# Substitutions in a nanobody against a helix-turn-helix protein

The target was a DNA-binding helix-turn-helix protein, possibly a single domain of it. The site combined short stretches of helix with neighbouring loops, including a segment near the N-terminus.

Target sequence: MDNVKFSLAAARVNAGYTQAEVAKMLHKTPQTIVNWENGRSPIDTANFVFLCELYKVPQSFIFVPSKST

Starting nanobody (VHH) sequence: QVQLQESGGGLVQAGDSLRLSCAASGRSSSYFSMGWFRQAPGKEREFVAGINATGRITHYADFVKGRFTISRDNVKNTVYLQMNSLKPEDTAVYYCAAAYFIAEIRNPNGLQYWGQGTQVTVSS

Modelled complex:
Amino acid sequence: MDNVKFSLAAARVNAGYTQAEVAKMLHKTPQTIVNWENGRSPIDTANFVFLCELYKVPQSFIFVPSKST
Amino acid sequence: QVQLQESGGGLVQAGDSLRLSCAASGRSSSYFSMGWFRQAPGKEREFVAGINATGRITHYADFVKGRFTISRDNVKNTVYLQMNSLKPEDTAVYYCAAAYFIAEIRNPNGLQYWGQGTQVTVSS
Repeated sequence: MDNVKFSLAAARVNAGYTQAEVAKMLHKTPQTIVNWENGRSPIDTANFVFLCELYKVPQSFIFVPSKST
Repeated sequence: QVQLQESGGGLVQAGDSLRLSCAASGRSSSYFSMGWFRQAPGKEREFVAGINATGRITHYADFVKGRFTISRDNVKNTVYLQMNSLKPEDTAVYYCAAAYFIAEIRNPNGLQYWGQGTQVTVSS
């Protein structure tokens, strides 16, 4: 059942949002959304939870490439 | 675990309207993209319309030409197909289907969650 994996970008596109729309809702720049989606910047837990609720995707379905050091 | 239940089919005259409903239940059903397909006797099942979980994306088959509208009520977890200006060639069994990805909703071969279907008959 829970074998579904979205990239963060795929979840956004599947939900019907542009990067600019998401950025506006979070009071961020579109480049911030781009950087989260391509892995150039880590996404913090609070913003990740918000995005999953916005996109109507369970958190467990999203693959977030994050390497904690 | 996922169940889809269609309703609203019936016999109508050409030019009439019908509204089909598809109620989804089961684990994670509120996250589904949902679609309608139809199958006339002797024909392949064909895509009619689809809507994603947020309701922000809709897709329609070309033959719809603005006559049908897909919508959803996420409180009831129900998807609707409003069918206006019905024609005899719209006569078919209409099936509800579900997938997590809206991109997959058009391809019936990849969809595992289906309702039992509801008959729509349009007389001339």

Every structure and binding outcome described here was computed, not measured. Residues were numbered sequentially along each chain, without an antibody numbering scheme.

In the starting model, the binder's CDR1 lay against target Lys56, Val57 and Pro58. CDR2 hydrogen-bonded to the target backbone from Asn14 to Gly16, while CDR3 met target Val4, Phe6, Asn14 and Phe61. Each design made one substitution in the template, meaning the best design so far, and was compared with it.

## I57R

Binder Ile57, in CDR2, rested against target Gly16. With arginine in its place, predicted affinity was lower, and the starting design remained the template.

Arg57 still touched Gly16 and added a hydrogen bond to the backbone of target Val13. However, binder Tyr100 lost its contact with target Val4 and its backbone hydrogen bond to target Asn14. These losses may have outweighed the new bond.

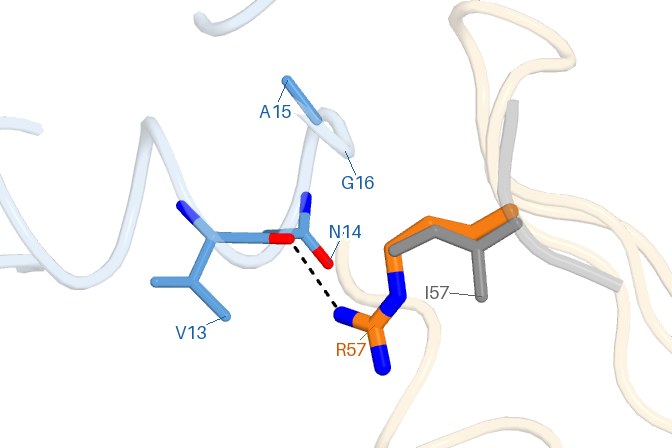
I57R beside target Val13 to Gly16, with the old side chain in gray, the new one in orange and target residues in blue. The close-ups each come from a single predicted structure, whose polar contacts are dashed; the text goes by what most predictions agree on, which may be fewer bonds.

## Y100L

In CDR3, binder Tyr100 touched target Val4 and Phe61, and its backbone hydrogen-bonded to target Asn14. Leucine gave higher predicted affinity, and this design became the template.

Leu100 kept the hydrogen bond and the Phe61 contact but met Phe6 instead of Val4. Its compact, branched side chain probably fitted better against the target's phenylalanine rings.

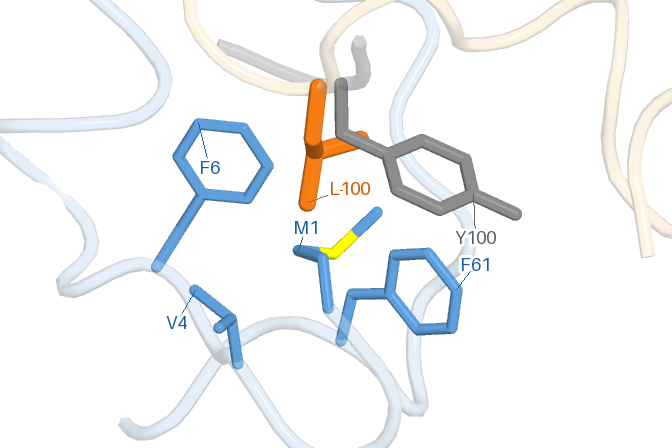
Y100L with target Met1, Val4, Phe6 and Phe61.

## I57S

Serine replaced binder Ile57, the CDR2 residue lying on target Gly16. Predicted affinity was much lower, so the template stood.

The binder could not be placed reliably on the target, leaving no contacts to interpret. Since arginine had also fared poorly, a nonpolar side chain may have been the better cover for the backbone exposed at this glycine.

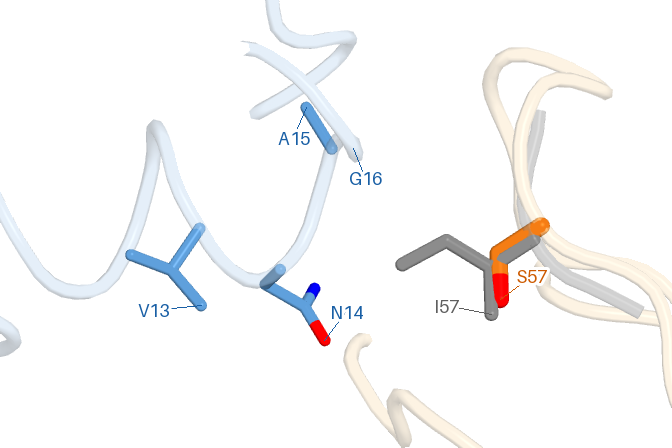
I57S with target Val13, Asn14, Ala15 and Gly16.

## L100W

Binder Leu100, which sat against target Phe6 and Phe61, was changed to tryptophan. The design had lower predicted affinity, and leucine stayed.

Trp100 retained the backbone hydrogen bond to target Asn14 and, like tyrosine, touched Val4 and Phe61 but not Phe6. A broad, rigid ring seemed unable to settle where leucine had.

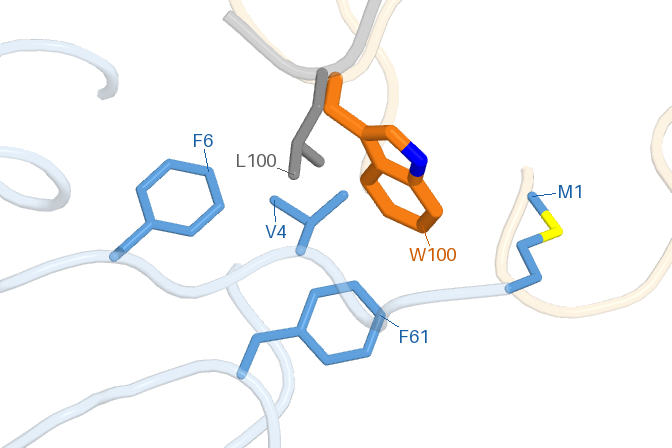
L100W beside target Met1, Val4, Phe6 and Phe61.

## L111Q

Binder Leu111, in CDR3, had no consistent contact with the target. Replacing it with glutamine led to higher predicted affinity, and the template now carried Y100L and L111Q.

Gln111 did not engage the target either, so direct contacts did not explain the gain. A polar side chain might have influenced how the loop was held.

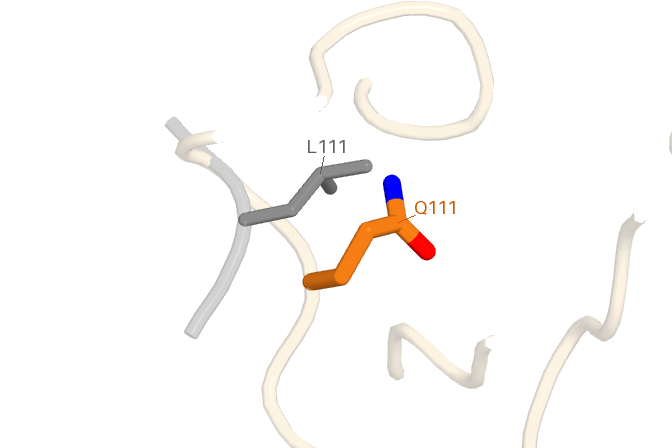
L111Q, with no target residue close enough to draw.

## A103V

Valine was substituted for binder Ala103, a CDR3 residue that only grazed target Asn14. Predicted affinity came out far lower, and the substitution was dropped.

Val103 made no lasting target contact, and binder Leu100 and Phe101 both lost the contact with target Lys5 that they had in this template. The added branching probably displaced the neighbouring part of CDR3.

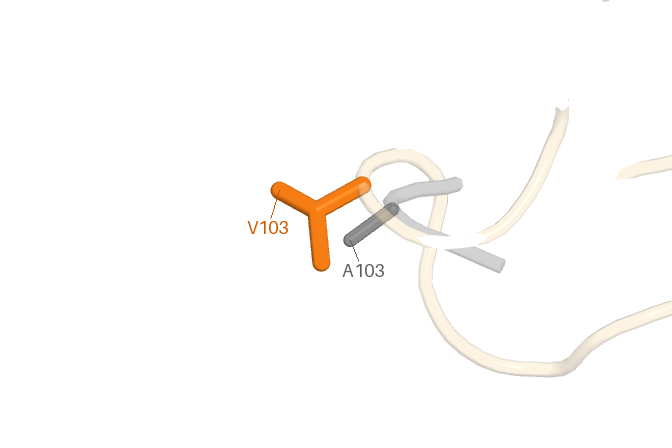
A103V, with no target residue within drawing range.

## A99G

Binder Ala99, in CDR3, had no regular partner on the target and was changed to glycine. Predicted affinity was essentially unchanged, and the template kept alanine.

Gly99 likewise found no partner, suggesting that the methyl group mattered little to the interface.

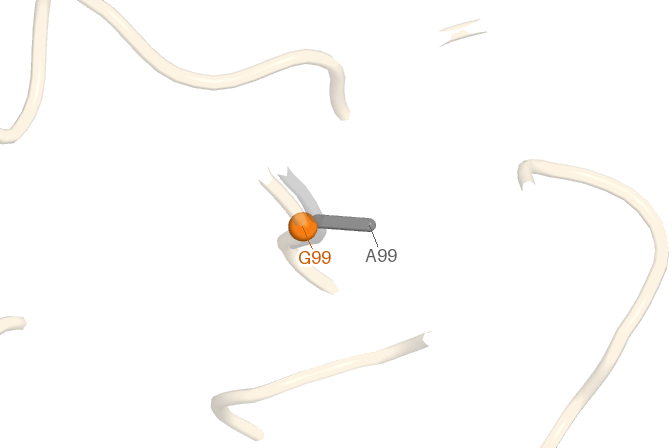
A99G, with no target residue near enough to show.

## Y31I

In CDR1, binder Tyr31 lay across target Lys56, Val57 and Pro58. Isoleucine made predicted affinity much lower and was not carried forward.

Ile31 touched target Pro58 and Phe61 but not Lys56 or Val57. Binder Phe32 gained a contact with target Met1, while binder Thr54 lost target Tyr55 and binder Leu100 lost target Lys5 and Phe61. Such widespread changes suggested that the tyrosine helped set the position of the whole binder.

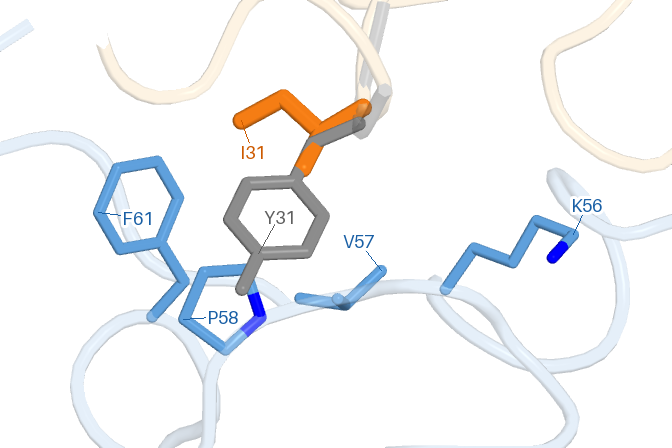
Y31I with target Lys56, Val57, Pro58 and Phe61.

## S28T

Binder Ser28, a CDR1 residue without persistent target contacts, became threonine. This left predicted affinity about level, and serine was retained.

Thr28 formed no stable contact either, so its extra methyl group probably had little to gain or disturb.

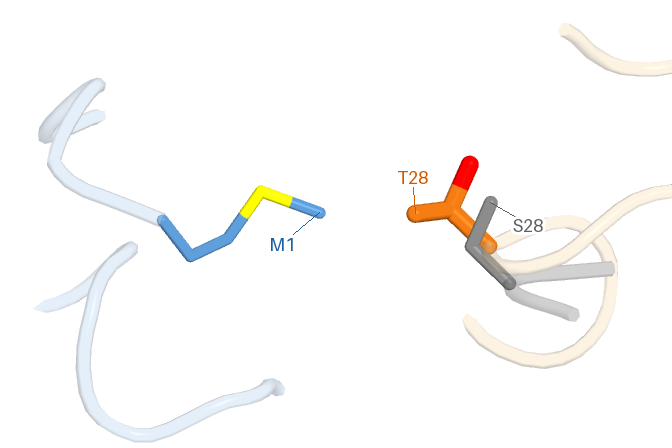
S28T with target Met1.

## R56I

Binder Arg56, in CDR2, touched target Gly16 and Tyr17, hydrogen-bonded to the Gly16 backbone and formed a salt bridge with target Glu21. With isoleucine there, predicted affinity was about the same, and the template did not change.

Ile56 kept the Gly16 and Tyr17 contacts but lost the polar interactions. Those apparently added little, perhaps because water competes well for charged groups at an exposed edge.

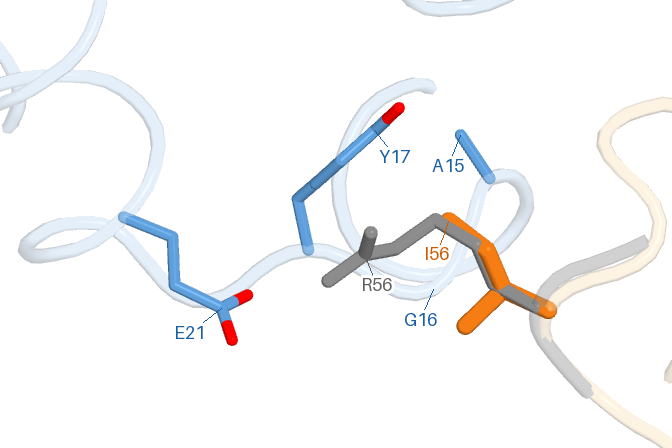
R56I beside target Ala15, Gly16, Tyr17 and Glu21.

## T54L

Binder Thr54, in CDR2, hydrogen-bonded to the backbone of target Ala15 and nestled against target Ala15, Tyr55 and Lys56. Predicted affinity was far lower with leucine, which was discarded.

Leu54 touched the same residues but lost the hydrogen bond. Binder Tyr31 lost target Val57, binder Leu100 and Phe101 lost target Lys5, and Leu100 picked up target Val4. The missing hydroxyl and greater bulk may together have shifted the binder.

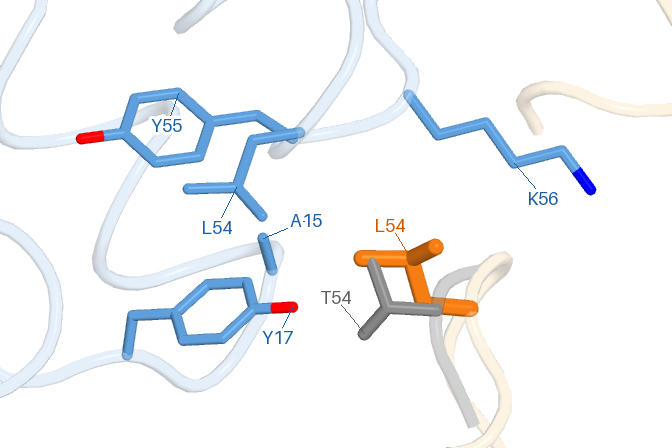
T54L with target Ala15, Tyr17, Leu54, Tyr55 and Lys56.

## Y31W

Tryptophan replaced binder Tyr31, which spanned target Lys56 to Pro58. The result was lower predicted affinity, and tyrosine remained.

Like isoleucine, Trp31 met target Pro58 and Phe61 while giving up Lys56 and Val57. The penalty was milder, possibly because contacts elsewhere survived, but an aromatic ring alone did not appear sufficient.

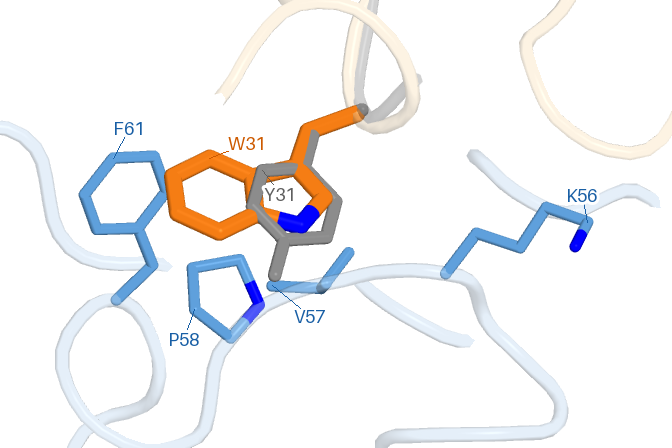
Y31W beside target Lys56, Val57, Pro58 and Phe61.

## L100Y

Binder Leu100, which in this template touched target Lys5, Phe6 and Phe61, was returned to tyrosine. Predicted affinity was much lower, so leucine was kept.

Tyr100 reached target Met1, Val4 and Phe61 but not Lys5 or Phe6, and binder Phe101 also lost Lys5. Each aromatic residue tried here had missed Phe6, supporting the inference that leucine's shape suited this patch with or without binder Gln111.

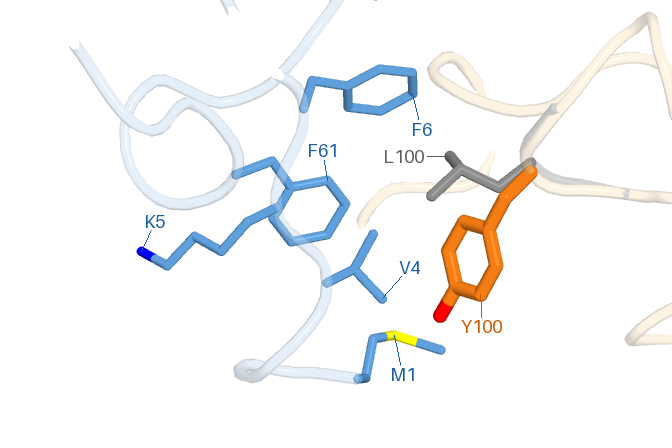
L100Y with target Met1, Val4, Lys5, Phe6 and Phe61.

## F101L

Binder Phe101, in CDR3, leaned on target Lys5 and Phe6. Changing it to leucine produced lower predicted affinity, and the template was left as it was.

Leu101 held only Phe6, and binder Leu100 exchanged target Lys5 for Val4. The larger, flatter phenyl ring probably covered this stretch of loop more fully.

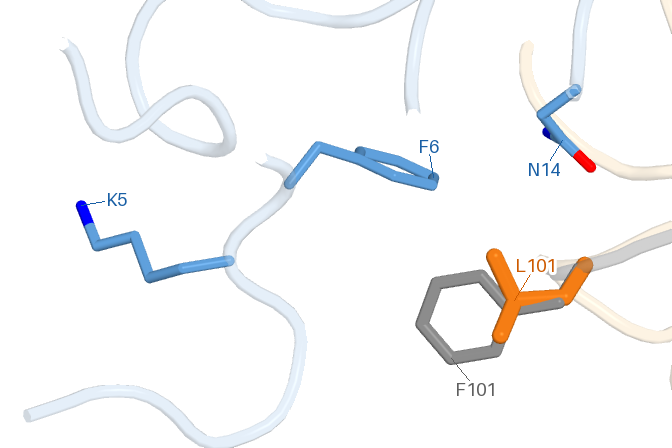
F101L beside target Lys5, Phe6 and Asn14.

## T54I

Isoleucine took the place of binder Thr54, which hydrogen-bonded to target Ala15 and also touched target Tyr55 and Lys56. Far lower predicted affinity followed, and threonine stayed.

Ile54 contacted target Ala15, Tyr17 and Lys56, losing Tyr55 and the hydrogen bond. Isoleucine branches as threonine does, so branching alone seemed unable to make up for a lost hydroxyl and a larger size.

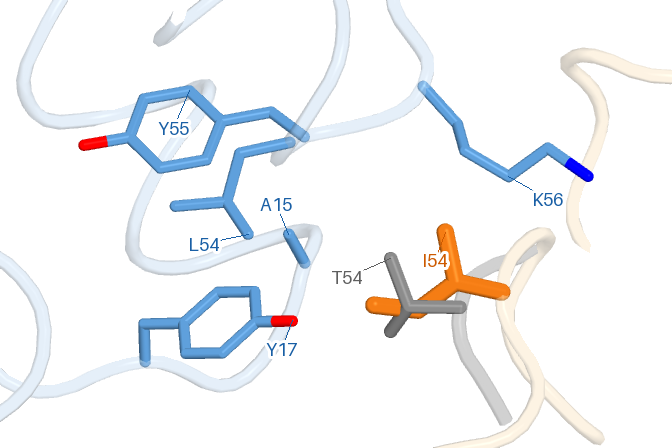
T54I beside target Ala15, Tyr17, Leu54, Tyr55 and Lys56.

## A53G

Binder Ala53, in CDR2, sat against target Lys56 and was shortened to glycine. The design's predicted affinity was much lower, and it was set aside.

Gly53 only brushed Lys56. Binder Leu100 and Phe101 lost target Lys5, and Phe101 gained target Val4. Removing the methyl group probably cost a close fit against the lysine and may also have loosened CDR2.

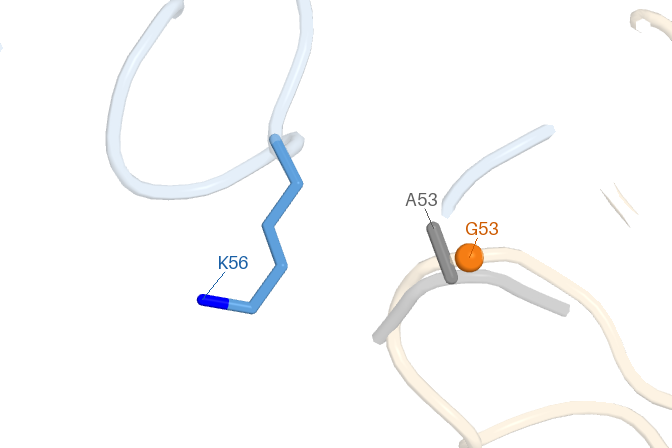
A53G with target Lys56.

## T54Y

Binder Thr54, set among target Ala15, Tyr55 and Lys56, was changed to tyrosine. Predicted affinity was far lower, and the template again kept threonine.

No dependable model of the complex emerged, so the new contacts were unknown. Tyrosine carries its hydroxyl at the end of a long ring, and as with leucine and isoleucine, the likely problems were excess bulk and no hydrogen-bond donor close to the backbone.

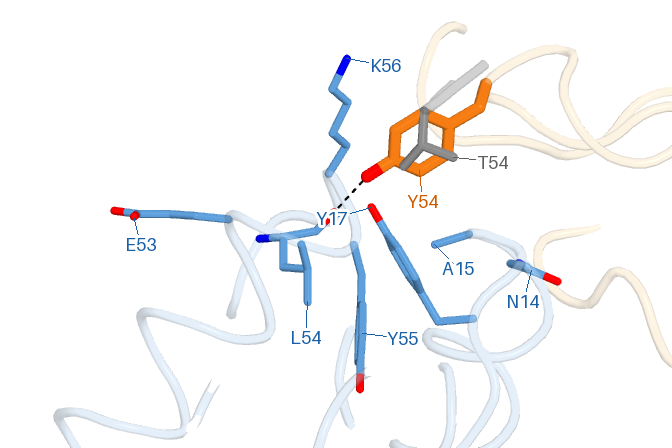
T54Y with target Asn14, Ala15, Tyr17 and Glu53 to Lys56.

## The final design: Y100L and L111Q

The best design overall carried Y100L and L111Q. Its predicted affinity was much higher than that of the starting nanobody, and its interface was modelled with moderate confidence.

Final sequence: QVQLQESGGGLVQAGDSLRLSCAASGRSSSYFSMGWFRQAPGKEREFVAGINATGRITHYADFVKGRFTISRDNVKNTVYLQMNSLKPEDTAVYYCAAALFIAEIRNPNGQQYWGQGTQVTVSS

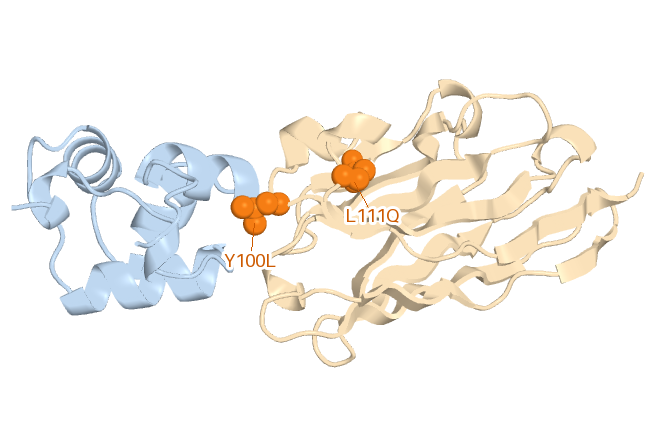
The whole final complex, with the target in pale blue, the binder in pale orange and the side chains changed by Y100L and L111Q as orange spheres.

## What the predictions favored

In the binder's CDR3, the predictions favored leucine over large aromatics at position 100, against target Lys5, Phe6 and Phe61, and phenylalanine over leucine at 101. Alanine was preferred to valine at 103, and glutamine to leucine at 111, both probably for indirect reasons. In CDR1, tyrosine was the only residue tried at 31 that spanned target Lys56 to Pro58.

In CDR2, they favored alanine at 53 against target Lys56, a small hydroxyl-bearing threonine at 54 bonded to the target Ala15 backbone, and nonpolar isoleucine at 57 over target Gly16. Binder Asn52 hydrogen-bonded to the backbone of target Asn14 and Ala15, and the backbone of binder Ile102 to Asn14, but neither position was varied. Binder positions 28, 56 and 99 tolerated the substitutions tried, even the loss of a salt bridge.

The predictions argued most strongly against bulk at binder positions 54 and 103, glycine at 53, serine at 57, isoleucine at 31 and tyrosine at 100. Overall, they favored closely fitted side chains on the target's nonpolar surface, together with a compact CDR2 hydrogen-bonded to its exposed backbone.